# Designing a minibinder for a Blumeria YggU family protein

An arginine stands out on one strand of the target, a YggU family protein from Blumeria, offering a binder both a positive charge and a long side chain to lean against. The site also includes other basic residues, a valine on a strand, and a loop bearing proline and tyrosine.

Target sequence: MFTTPYRKISAIKYIGNRILLQCQIKTGVAMVRSGIISVSDDQVKIGVIAQPRDSEANSEVCRVLSELFKCPMSDVEIVRGHKSRVKRLAIMQIGVKWGDNVEKITTEIRNKLEQAVNK

Starting binder, 71 residues in three helices: MSEEEELKELLDSYVDFIRKTGIFDGKLTDDQLEKGAADYAKANGFSEEEQDTVLYNMFFLAPELEEELRQ

Co-folded model of the target and the binder:
């Protein structure tokens, strides 16, 4: 019997009228590489110009997502991993814009993230 | 096996691990979860990528982990 002590969970989940993202943050990137670096099944990699000092990096992460999804900065929250390169982020109230179909919402979010790769 | 069943087994595994290490003191902070994931990965010989996946799992399951550990 095999037991894998972890499971790859989808990078994008819609729960409780929020979009939840599993993100990995790469700091100190050049401006042309800032933004969405890649989207895989289980993570969204985001590049930020800020150095590893956490306060500016966190604000820049939220700004990247706020601009991409055209929502206020206040709608983007770091739920877990404030000091970590691995973060769980929430985007509030974004599902209201796409109605009530969870699969349609998560598909649209993935499409937006993928289209933003390499700016 | 369904995703719910797999997540429940994973939850039970992490609860057992956290109880054995003694890091839970009524709350699972980000720092404790980072240490927990690192310790878990070290015990299993995991790569850095696998450690990140463990940490994603622990962040995802944190509310359920806290609830189970309070018992």
């Amino acid at each position: 019997m095999f037991t894998t002590p972890y499971r790859k969970i989808s990078a994008i989940k819609y729960i409780g009228n929020r979009i939840l993202l599993q993100c990995q943050i790469k700091t100190g990137v050049a401006m042309v590489r800032s933004g969405i670096i890649s989207v895989s099944d289980d993570q969204v990699k985001i590049g930020v110009i800020a150095q590893p000092r956490d306060s500016e990096a966190n604000s820049e992460v939220c700004r990247v997502l706020s601009e991409l999804f055209k929502c206020p900065m206040s709608d983007v929250e770091i739920v877990r991993g404030h000091k970590s390169r691995v973060k769980r982020l929430a985007i509030m109230q974004i599902g209201v814009k796409w109605g009530d179909n969870v699969e349609k919402i998560t598909t649209e979010i993935r499409n937006k993230l993928e289209q933003a790769v390499n700016k | 096996m369904s995703e719910e069943e797999e997540l429940k087994e994973l939850l039970d595994s992490y609860v057992d691990f956290i109880r054995k290490t003694g890091i839970f003191d009524g709350k699972l902070t980000d720092d404790q979860l980072e240490k927990g994931a690192a310790d878990y990965a070290k015990a299993n010989g995991f790569s850095e990528e696998e450690q990140d996946t463990v940490l994603y799992n622990m962040f995802f399951l944190a509310p359920e982990l806290e609830e189970e550990l309070r018992q």

All structures and outcomes here are computed rather than measured, with each effect judged by comparing predicted interfaces. Each trial mutates the baseline, meaning the best design so far. Target residues are marked as such, and all others belong to the binder.

## Y40F/E66M

Tyr40 in helix 2 rests on target Pro5, and Glu66 in helix 3 forms a salt bridge with target Arg80. Does Y40F/E66M reduce the binder's affinity?

Yes, it is predicted to reduce it sharply, and no reliable pose emerges. Losing a charge partner for the arginine may contribute, but so may losing the tyrosine hydroxyl.

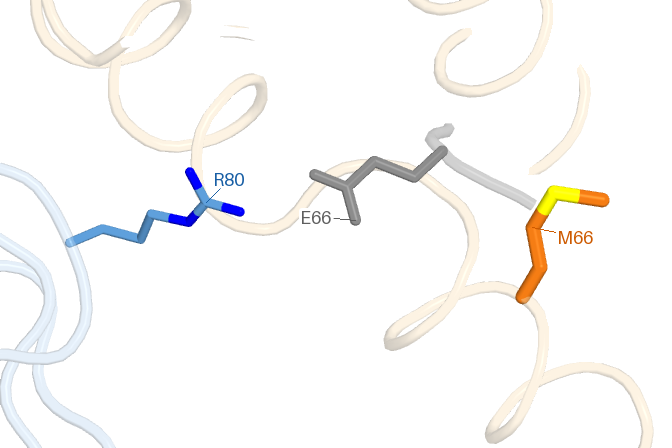
E66M is laid onto the earlier design's pose beside target Arg80, with the old side chain gray, the new one orange and the target blue. Here and below, any dashes link polar atoms that lie close in one sampled model; the discussion ignores those that don't recur across predictions.

## F59Y/E66K

Phe59 in helix 3 lies against target Arg80, Gly81 and Val86, while Glu66 pairs with that arginine. Is F59Y/E66K a help, a hindrance, or neither?

It is a major hindrance to predicted binding, leaving the binder's placement uncertain. Lysine could repel the arginine, and the added hydroxyl may fit poorly.

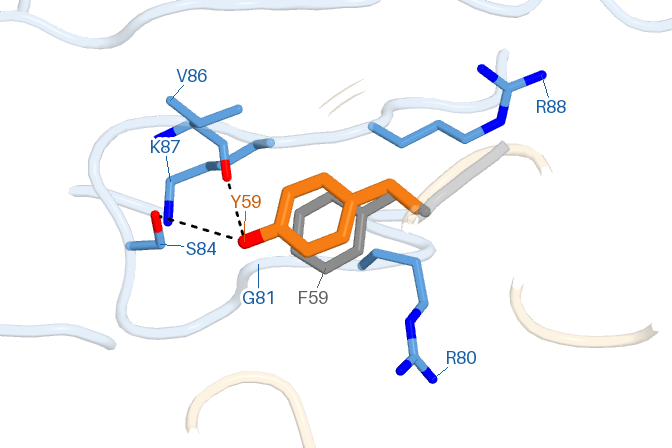
F59Y is shown with target Arg80, Gly81, Val86 and Arg88.

## D52Y

Asp52 in helix 3 hydrogen-bonds to target Gln24, forms a salt bridge with target Arg85 and touches target Val86. Would D52Y be a step backward?

Yes, modelled binding worsens. Tyr52 hydrogen-bonds to target Arg85 and lies against it and target Val86, but the salt bridge and the glutamine bond disappear. The ring may be too bulky here.

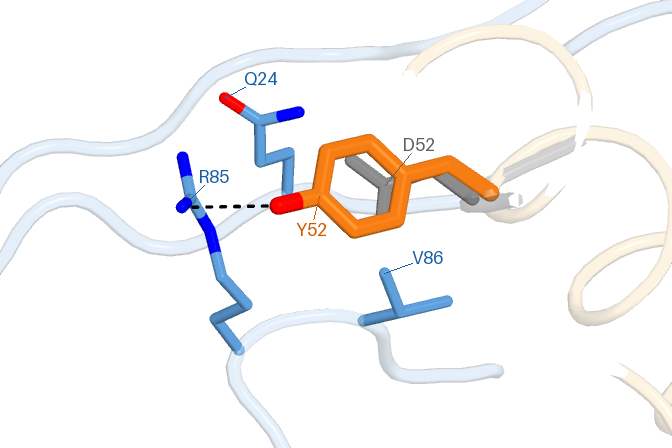
D52Y is shown with target Gln24, Arg85 and Val86.

## P63E/E68K

Neither Pro63 nor Glu68, both in helix 3, touches the target consistently. How does P63E/E68K bind compared with the baseline?

It is predicted to bind more tightly, and it replaces the starting design as the baseline. Glu63 takes over the salt bridge to target Arg80 from Glu66, while Lys68 finds no lasting partner. The new bridge may be better placed, and removing proline may steady the helix, though neither mutation is tested alone.

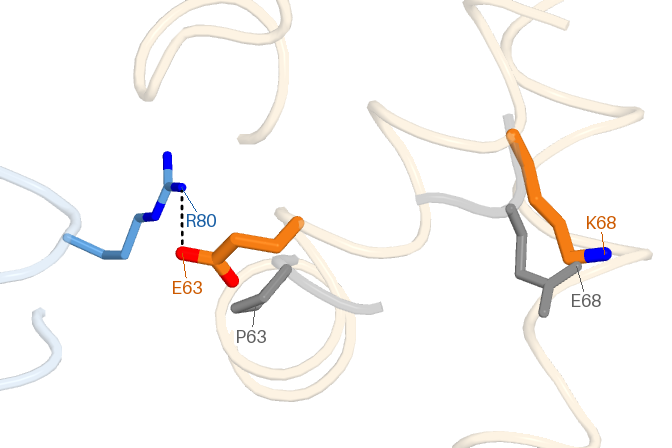
P63E/E68K is shown with target Arg80.

## E6F/E50V

Glu6 in helix 1 leans on target Arg7, and Glu50 in helix 3 touches and hydrogen-bonds to target Tyr6. Does E6F/E50V reduce affinity?

Yes, predicted affinity falls steeply. Phe6 still meets the arginine, but Val50 only grazes the tyrosine. The lost hydrogen bond and the removal of negative charge near a basic loop are both plausible causes.

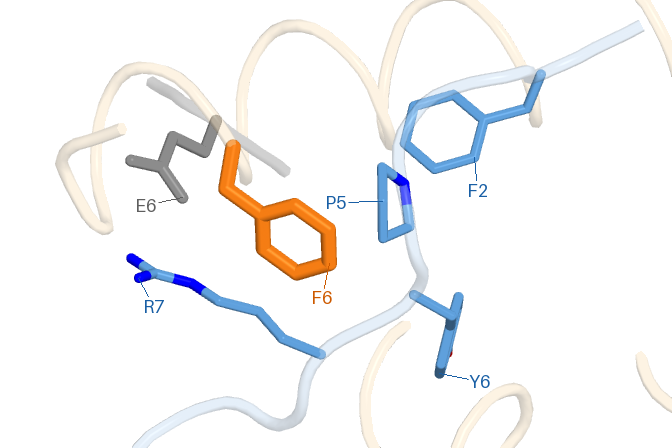
E6F is shown with target Phe2, Pro5, Tyr6 and Arg7.

## L33H/Y56L

Leu33 in helix 2 touches target Arg80. Tyr56 in helix 3 sits against target Gln22, Cys23, Gln43 and Val86, hydrogen-bonding to the target's Cys23 backbone and Gln43. Does L33H/Y56L help, hinder, or do neither?

It greatly hinders modelled binding, and no dependable pose is found. Leucine cannot make the tyrosine's side-chain hydrogen bonds, but a polar residue at position 33 could also be responsible.

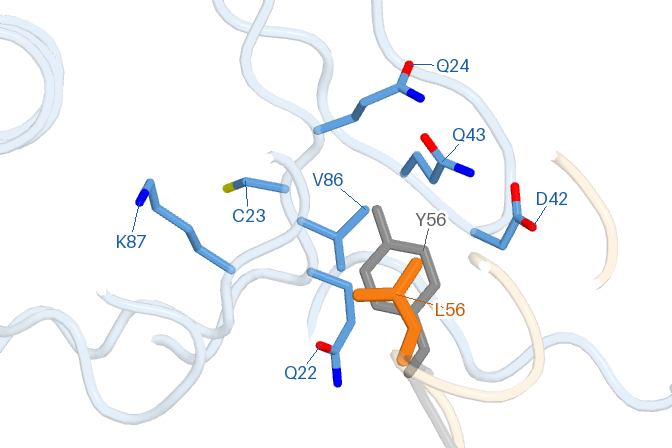
Y56L is shown with target Gln22, Cys23, Gln43 and Val86.

## L33D

Here Leu33, which rests against target Arg80, changes alone. Would L33D set the binder back?

Yes, predicted binding becomes far worse, with no trustworthy placement. An acid near an arginine looks attractive, but leucine probably supplies nonpolar packing, perhaps within the binder too, that a short, charged side chain cannot replace.

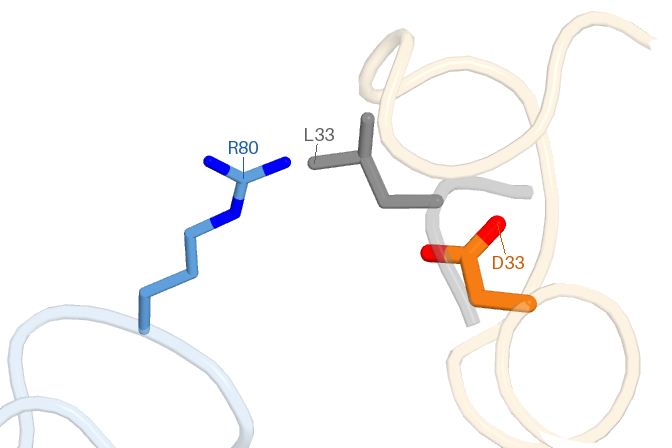
L33D is shown with target Arg80.

## Y56H

Tyr56 contacts target Gln22, Cys23, Gln43 and Val86, with hydrogen bonds to the target's Cys23 backbone and Gln43. How does Y56H compare with the baseline?

It is expected to bind more tightly and is carried forward. His56 gives up the backbone bond but keeps the bond to target Gln43 and still touches the other three residues. A smaller side chain that remains polar may fit more comfortably.

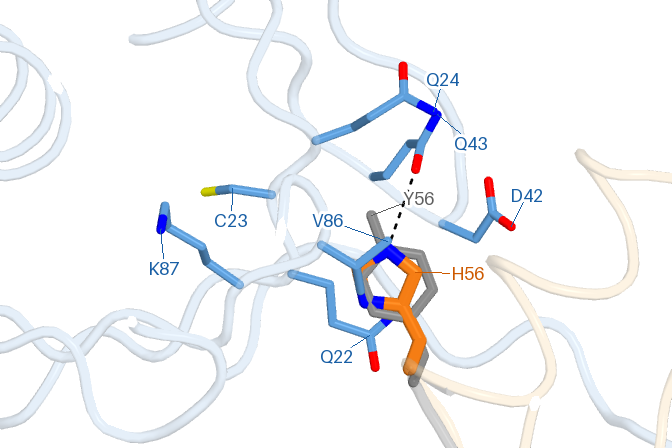
Y56H is shown with target Gln22, Cys23, Gln43 and Val86.

## E34D/E50Y

Glu34 in helix 2 touches target Ser84, while Glu50 lies against target Tyr6 and hydrogen-bonds to it. Does E34D/E50Y lower affinity?

Yes, computed affinity drops greatly. Asp34 has no consistent contact, and Tyr50 touches the target tyrosine without bonding to it. As with E6F/E50V, the Glu50 hydrogen bond is lost, which suggests that it matters, although neither trial isolates it.

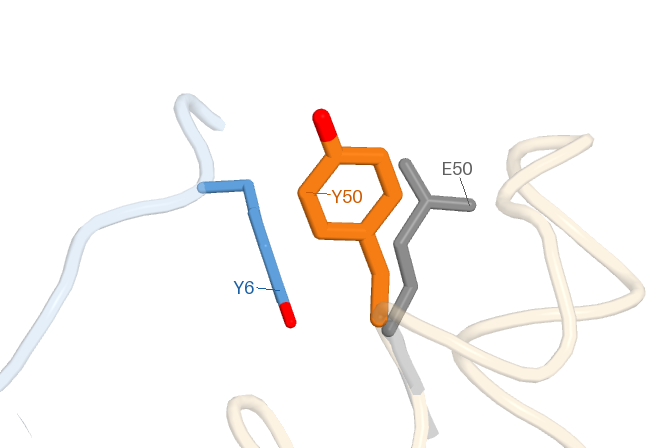
E50Y is shown with target Tyr6.

## D52E/F60Y

Asp52 engages target Gln24, Arg85 and Val86, and Phe60 in helix 3 covers target Ile9 and Lys13. What is your verdict on D52E/F60Y: help, hindrance, or neither?

Neither, really: predicted binding is about the same, and the baseline stays. Glu52 loses the salt bridge to target Arg85 but keeps the other contacts, while Tyr60 touches target Ile9 and Arg88. That bridge seems dispensable, unless the two mutations offset each other.

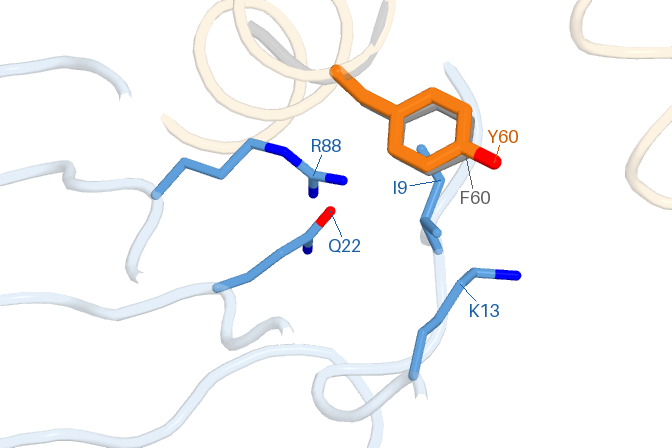
F60Y is shown with target Ile9, Lys13, Gln22 and Arg88.

## H56Q

His56 touches target Gln22, Cys23 and Val86 and hydrogen-bonds to target Gln43. Would H56Q be a step backward?

No, the prediction is more like standing still, so histidine stays. Gln56 loses the cysteine contact but preserves the rest, including the hydrogen bond. Polar bonding may count for more here than having a ring.

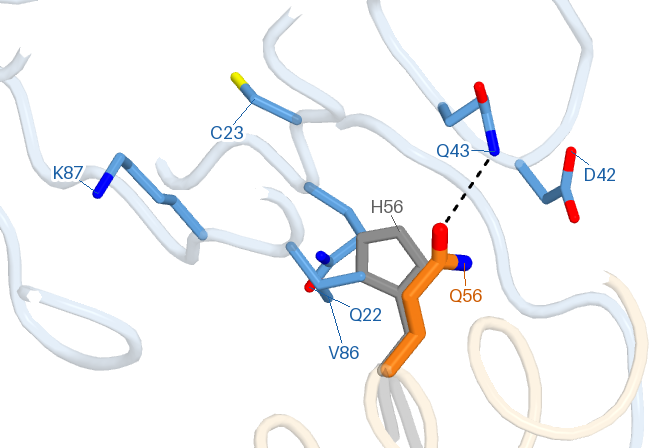
H56Q is shown with target Gln22, Cys23, Gln43 and Val86.

## Y14V

Tyr14 in helix 1 hydrogen-bonds to the backbone of target Pro5. How does Y14V bind relative to the baseline?

It is predicted to bind far more weakly. Val14 makes no lasting target contact, and Asn57 comes away from target Tyr6. The missing bond may not be the main cause, since a small, branched valine could also disturb the helix and its packing within the binder.

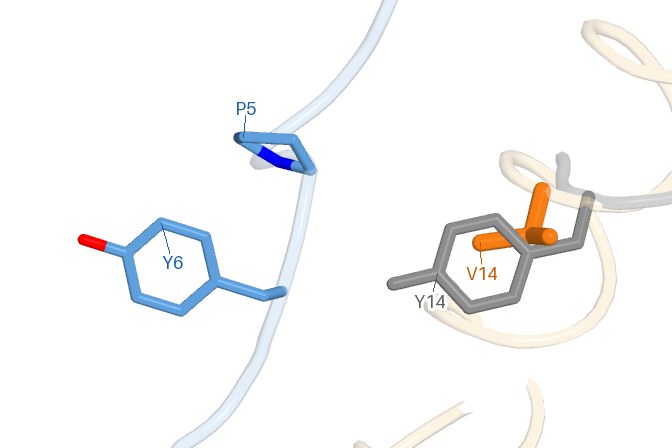
Y14V is shown with target Pro5 and Tyr6.

## L28Q/D31Y

Leu28, in a loop, only brushes target Arg80, while Asp31 in helix 2 forms a salt bridge with target Lys83. Does L28Q/D31Y reduce affinity?

Yes, the predicted reduction is large. The Gln28 backbone hydrogen-bonds to target Arg80, but Tyr31 has no steady partner, and bonds to target Pro5 and Tyr6 vanish elsewhere. Either the lost charge pair or altered loop packing might unsettle the interface.

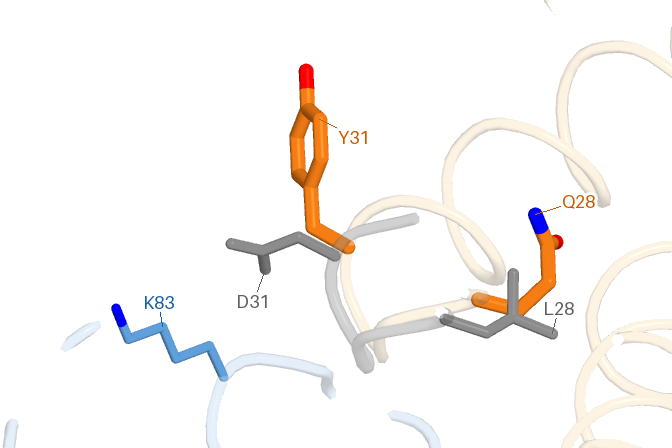
L28Q/D31Y is shown with target Lys83.

## E34V/D52V

Glu34 touches target Ser84, and Asp52 bonds to target Gln24 and Arg85 while resting on target Val86. Is E34V/D52V a help, a hindrance, or neither?

It helps predicted binding, and both mutations join the baseline. Val34 hardly reaches the serine, and Val52 keeps only the valine contact. Glu9 and Ser13 now meet target Pro5 in place of Tyr14, Tyr40 and Phe46. Compact nonpolar packing at position 52 may be useful, but the gain could come from either mutation.

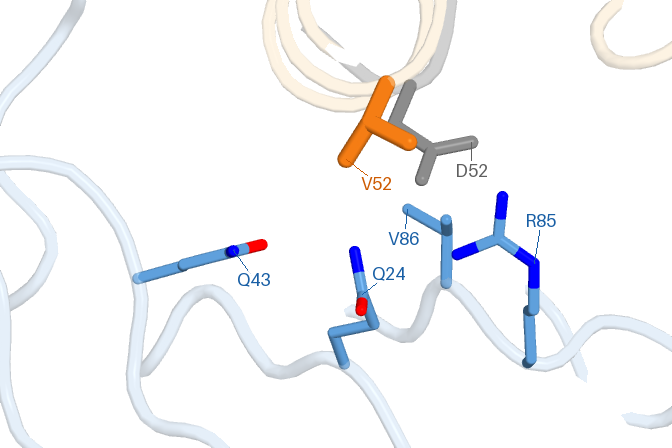
D52V is shown with target Gln24, Gln43, Arg85 and Val86.

## L7Y/H56V

Leu7 in helix 1 touches target Ile9. His56 lies among target Gln22, Cys23, Val86 and Gln43, hydrogen-bonding to the last. Would L7Y/H56V be a step backward?

Yes, modelled binding worsens greatly. Tyr7 keeps the isoleucine contact. Val56 touches target Gln22 and Val86 and bonds to the former through its own backbone, but loses target Gln43. This fits a preference for polar side chains at position 56, though the bulk of Tyr7 may also hurt.

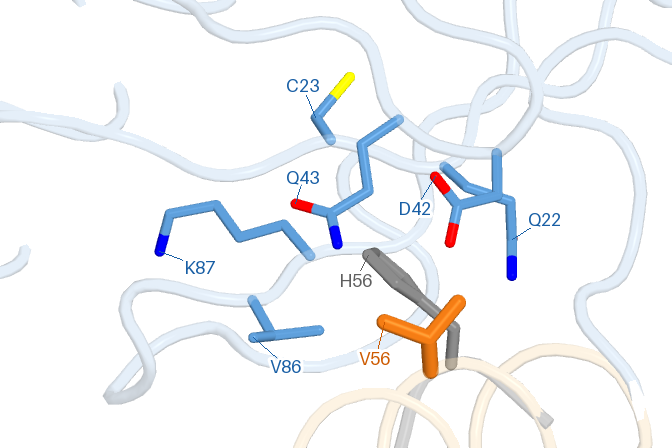
H56V is shown with target Gln22, Cys23, Gln43 and Val86.

## N57W

Asn57 in helix 3 hydrogen-bonds to the backbone of target Arg7 and touches target Ile9. How does N57W compare with the baseline?

It is expected to bind much more weakly. Trp57 keeps both contacts and also presses on the arginine, yet Glu3, Glu6 and Leu7 lose contacts with target Lys13, Arg7 and Ile9, respectively. The large ring probably crowds helix 1 out of position.

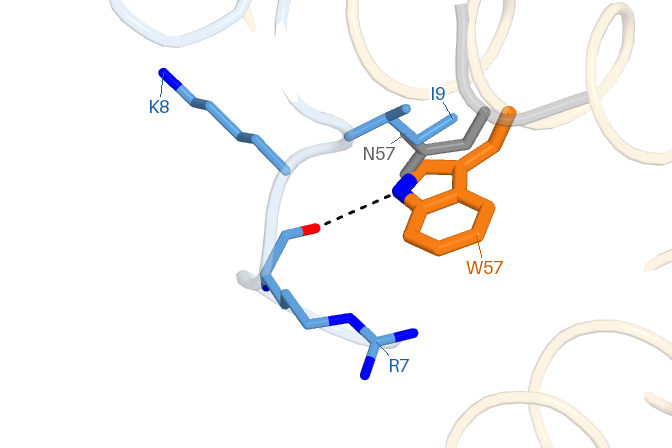
N57W is shown with target Arg7, Lys8 and Ile9.

## E3R/Y40F

Glu3 in helix 1 forms salt bridges with target Arg7 and Lys13, and Tyr40 now touches target Thr4. Does E3R/Y40F lower affinity?

Yes, predicted affinity is far lower. Neither new residue holds a target contact, the pose shifts, and Glu6 also loses its bridge to target Arg7. Charge repulsion at position 3 is a likely cause, although Y40F cannot be cleared, having appeared in another poor variant.

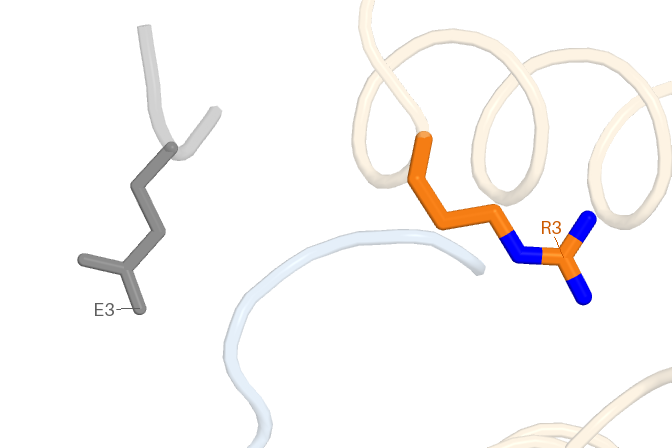
E3R is shown with the old binder laid onto the new pose and no target residue near enough to draw.

## Y40V/F59D

Tyr40 meets target Thr4, and Phe59 spans target Arg80, Gly81, Val86 and Arg88. Does Y40V/F59D help, hinder, or do neither?

It severely hinders computed binding, and no convincing pose remains. Despite the nearby arginines, aspartate probably cannot replace the broad face of phenylalanine. Shrinking Tyr40 may add to the loss.

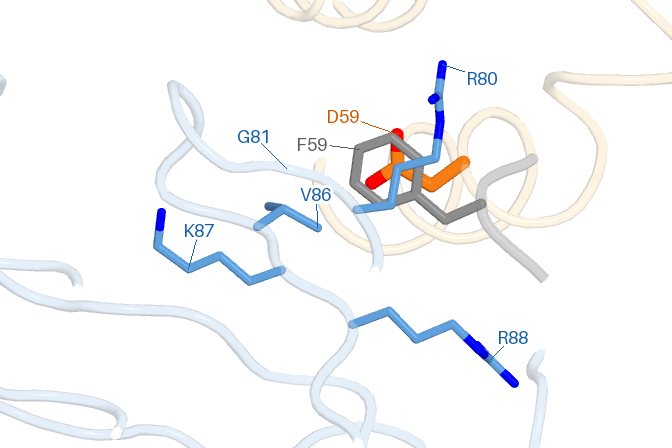
F59D is shown with target Arg80, Gly81, Val86 and Arg88.

## D30T/N44S

In helix 2, Asp30 forms a salt bridge with target Arg80 and hydrogen-bonds to the backbone of target Gly81, while Asn44 touches and hydrogen-bonds to target Thr4. Would D30T/N44S set the binder back?

Yes, predicted binding worsens. Thr30 keeps the glycine bond but loses the bridge, and Ser44 touches target Thr4 without bonding. Asp31 also parts from target Lys83. These lost polar contacts plausibly explain the decline, though each mutation's share is unknown.

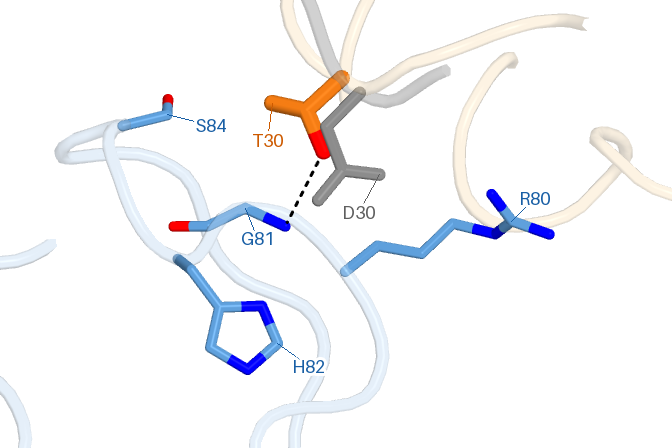
D30T is shown with target Arg80, Gly81, His82 and Ser84.

## The resulting design

The best design carries E34V/D52V/Y56H/P63E/E68K. Its interface is confidently modelled, and it is predicted to bind far better than the starting design.

Final sequence: MSEEEELKELLDSYVDFIRKTGIFDGKLTDDQLVKGAADYAKANGFSEEEQVTVLHNMFFLAEELEEKLRQ

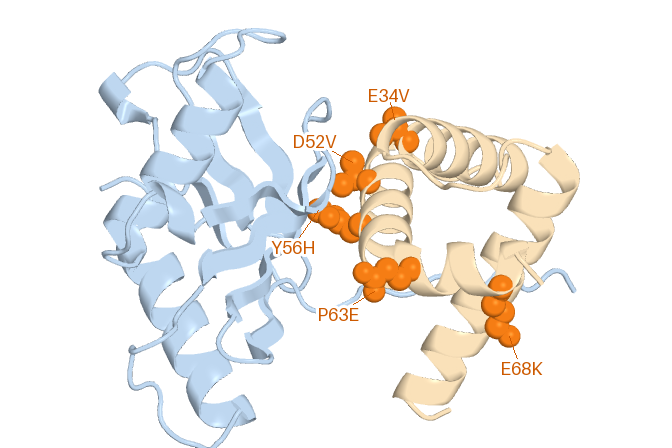
The final complex shows the target in pale blue and the binder in pale orange, with side chains that differ from the start as orange spheres.

## What this target wants from a binder

The predictions favor a helix 3 that gathers Val52, Leu55, His56 and Phe59 around target Val86, with Phe60 over target Ile9. Position 56 does best with histidine or glutamine, medium-sized polar residues that bond to target Gln43. Position 52 accepts a compact valine and appears not to need a salt bridge.

Around this center, they favor acids facing the target's basic residues: Glu3 and Glu6 at target Arg7, Glu3 also at target Lys13, Asp30 at target Arg80, and Asp31 at target Lys83. They also favor keeping Glu50 beside target Tyr6. These preferences all rest on paired mutations, as does that for glutamate over proline at position 63, whose salt bridge does not persist in the final complex.

The predictions argue most directly against bulky aromatics at positions 52 and 57, shrinking Tyr14 to valine, and replacing Leu33 with aspartate. Less directly, they disfavor aliphatic residues at 56, a positive charge at 3 and an acid at 59. Even on this basic surface, negative charge appears useful only where it leaves the nonpolar packing intact.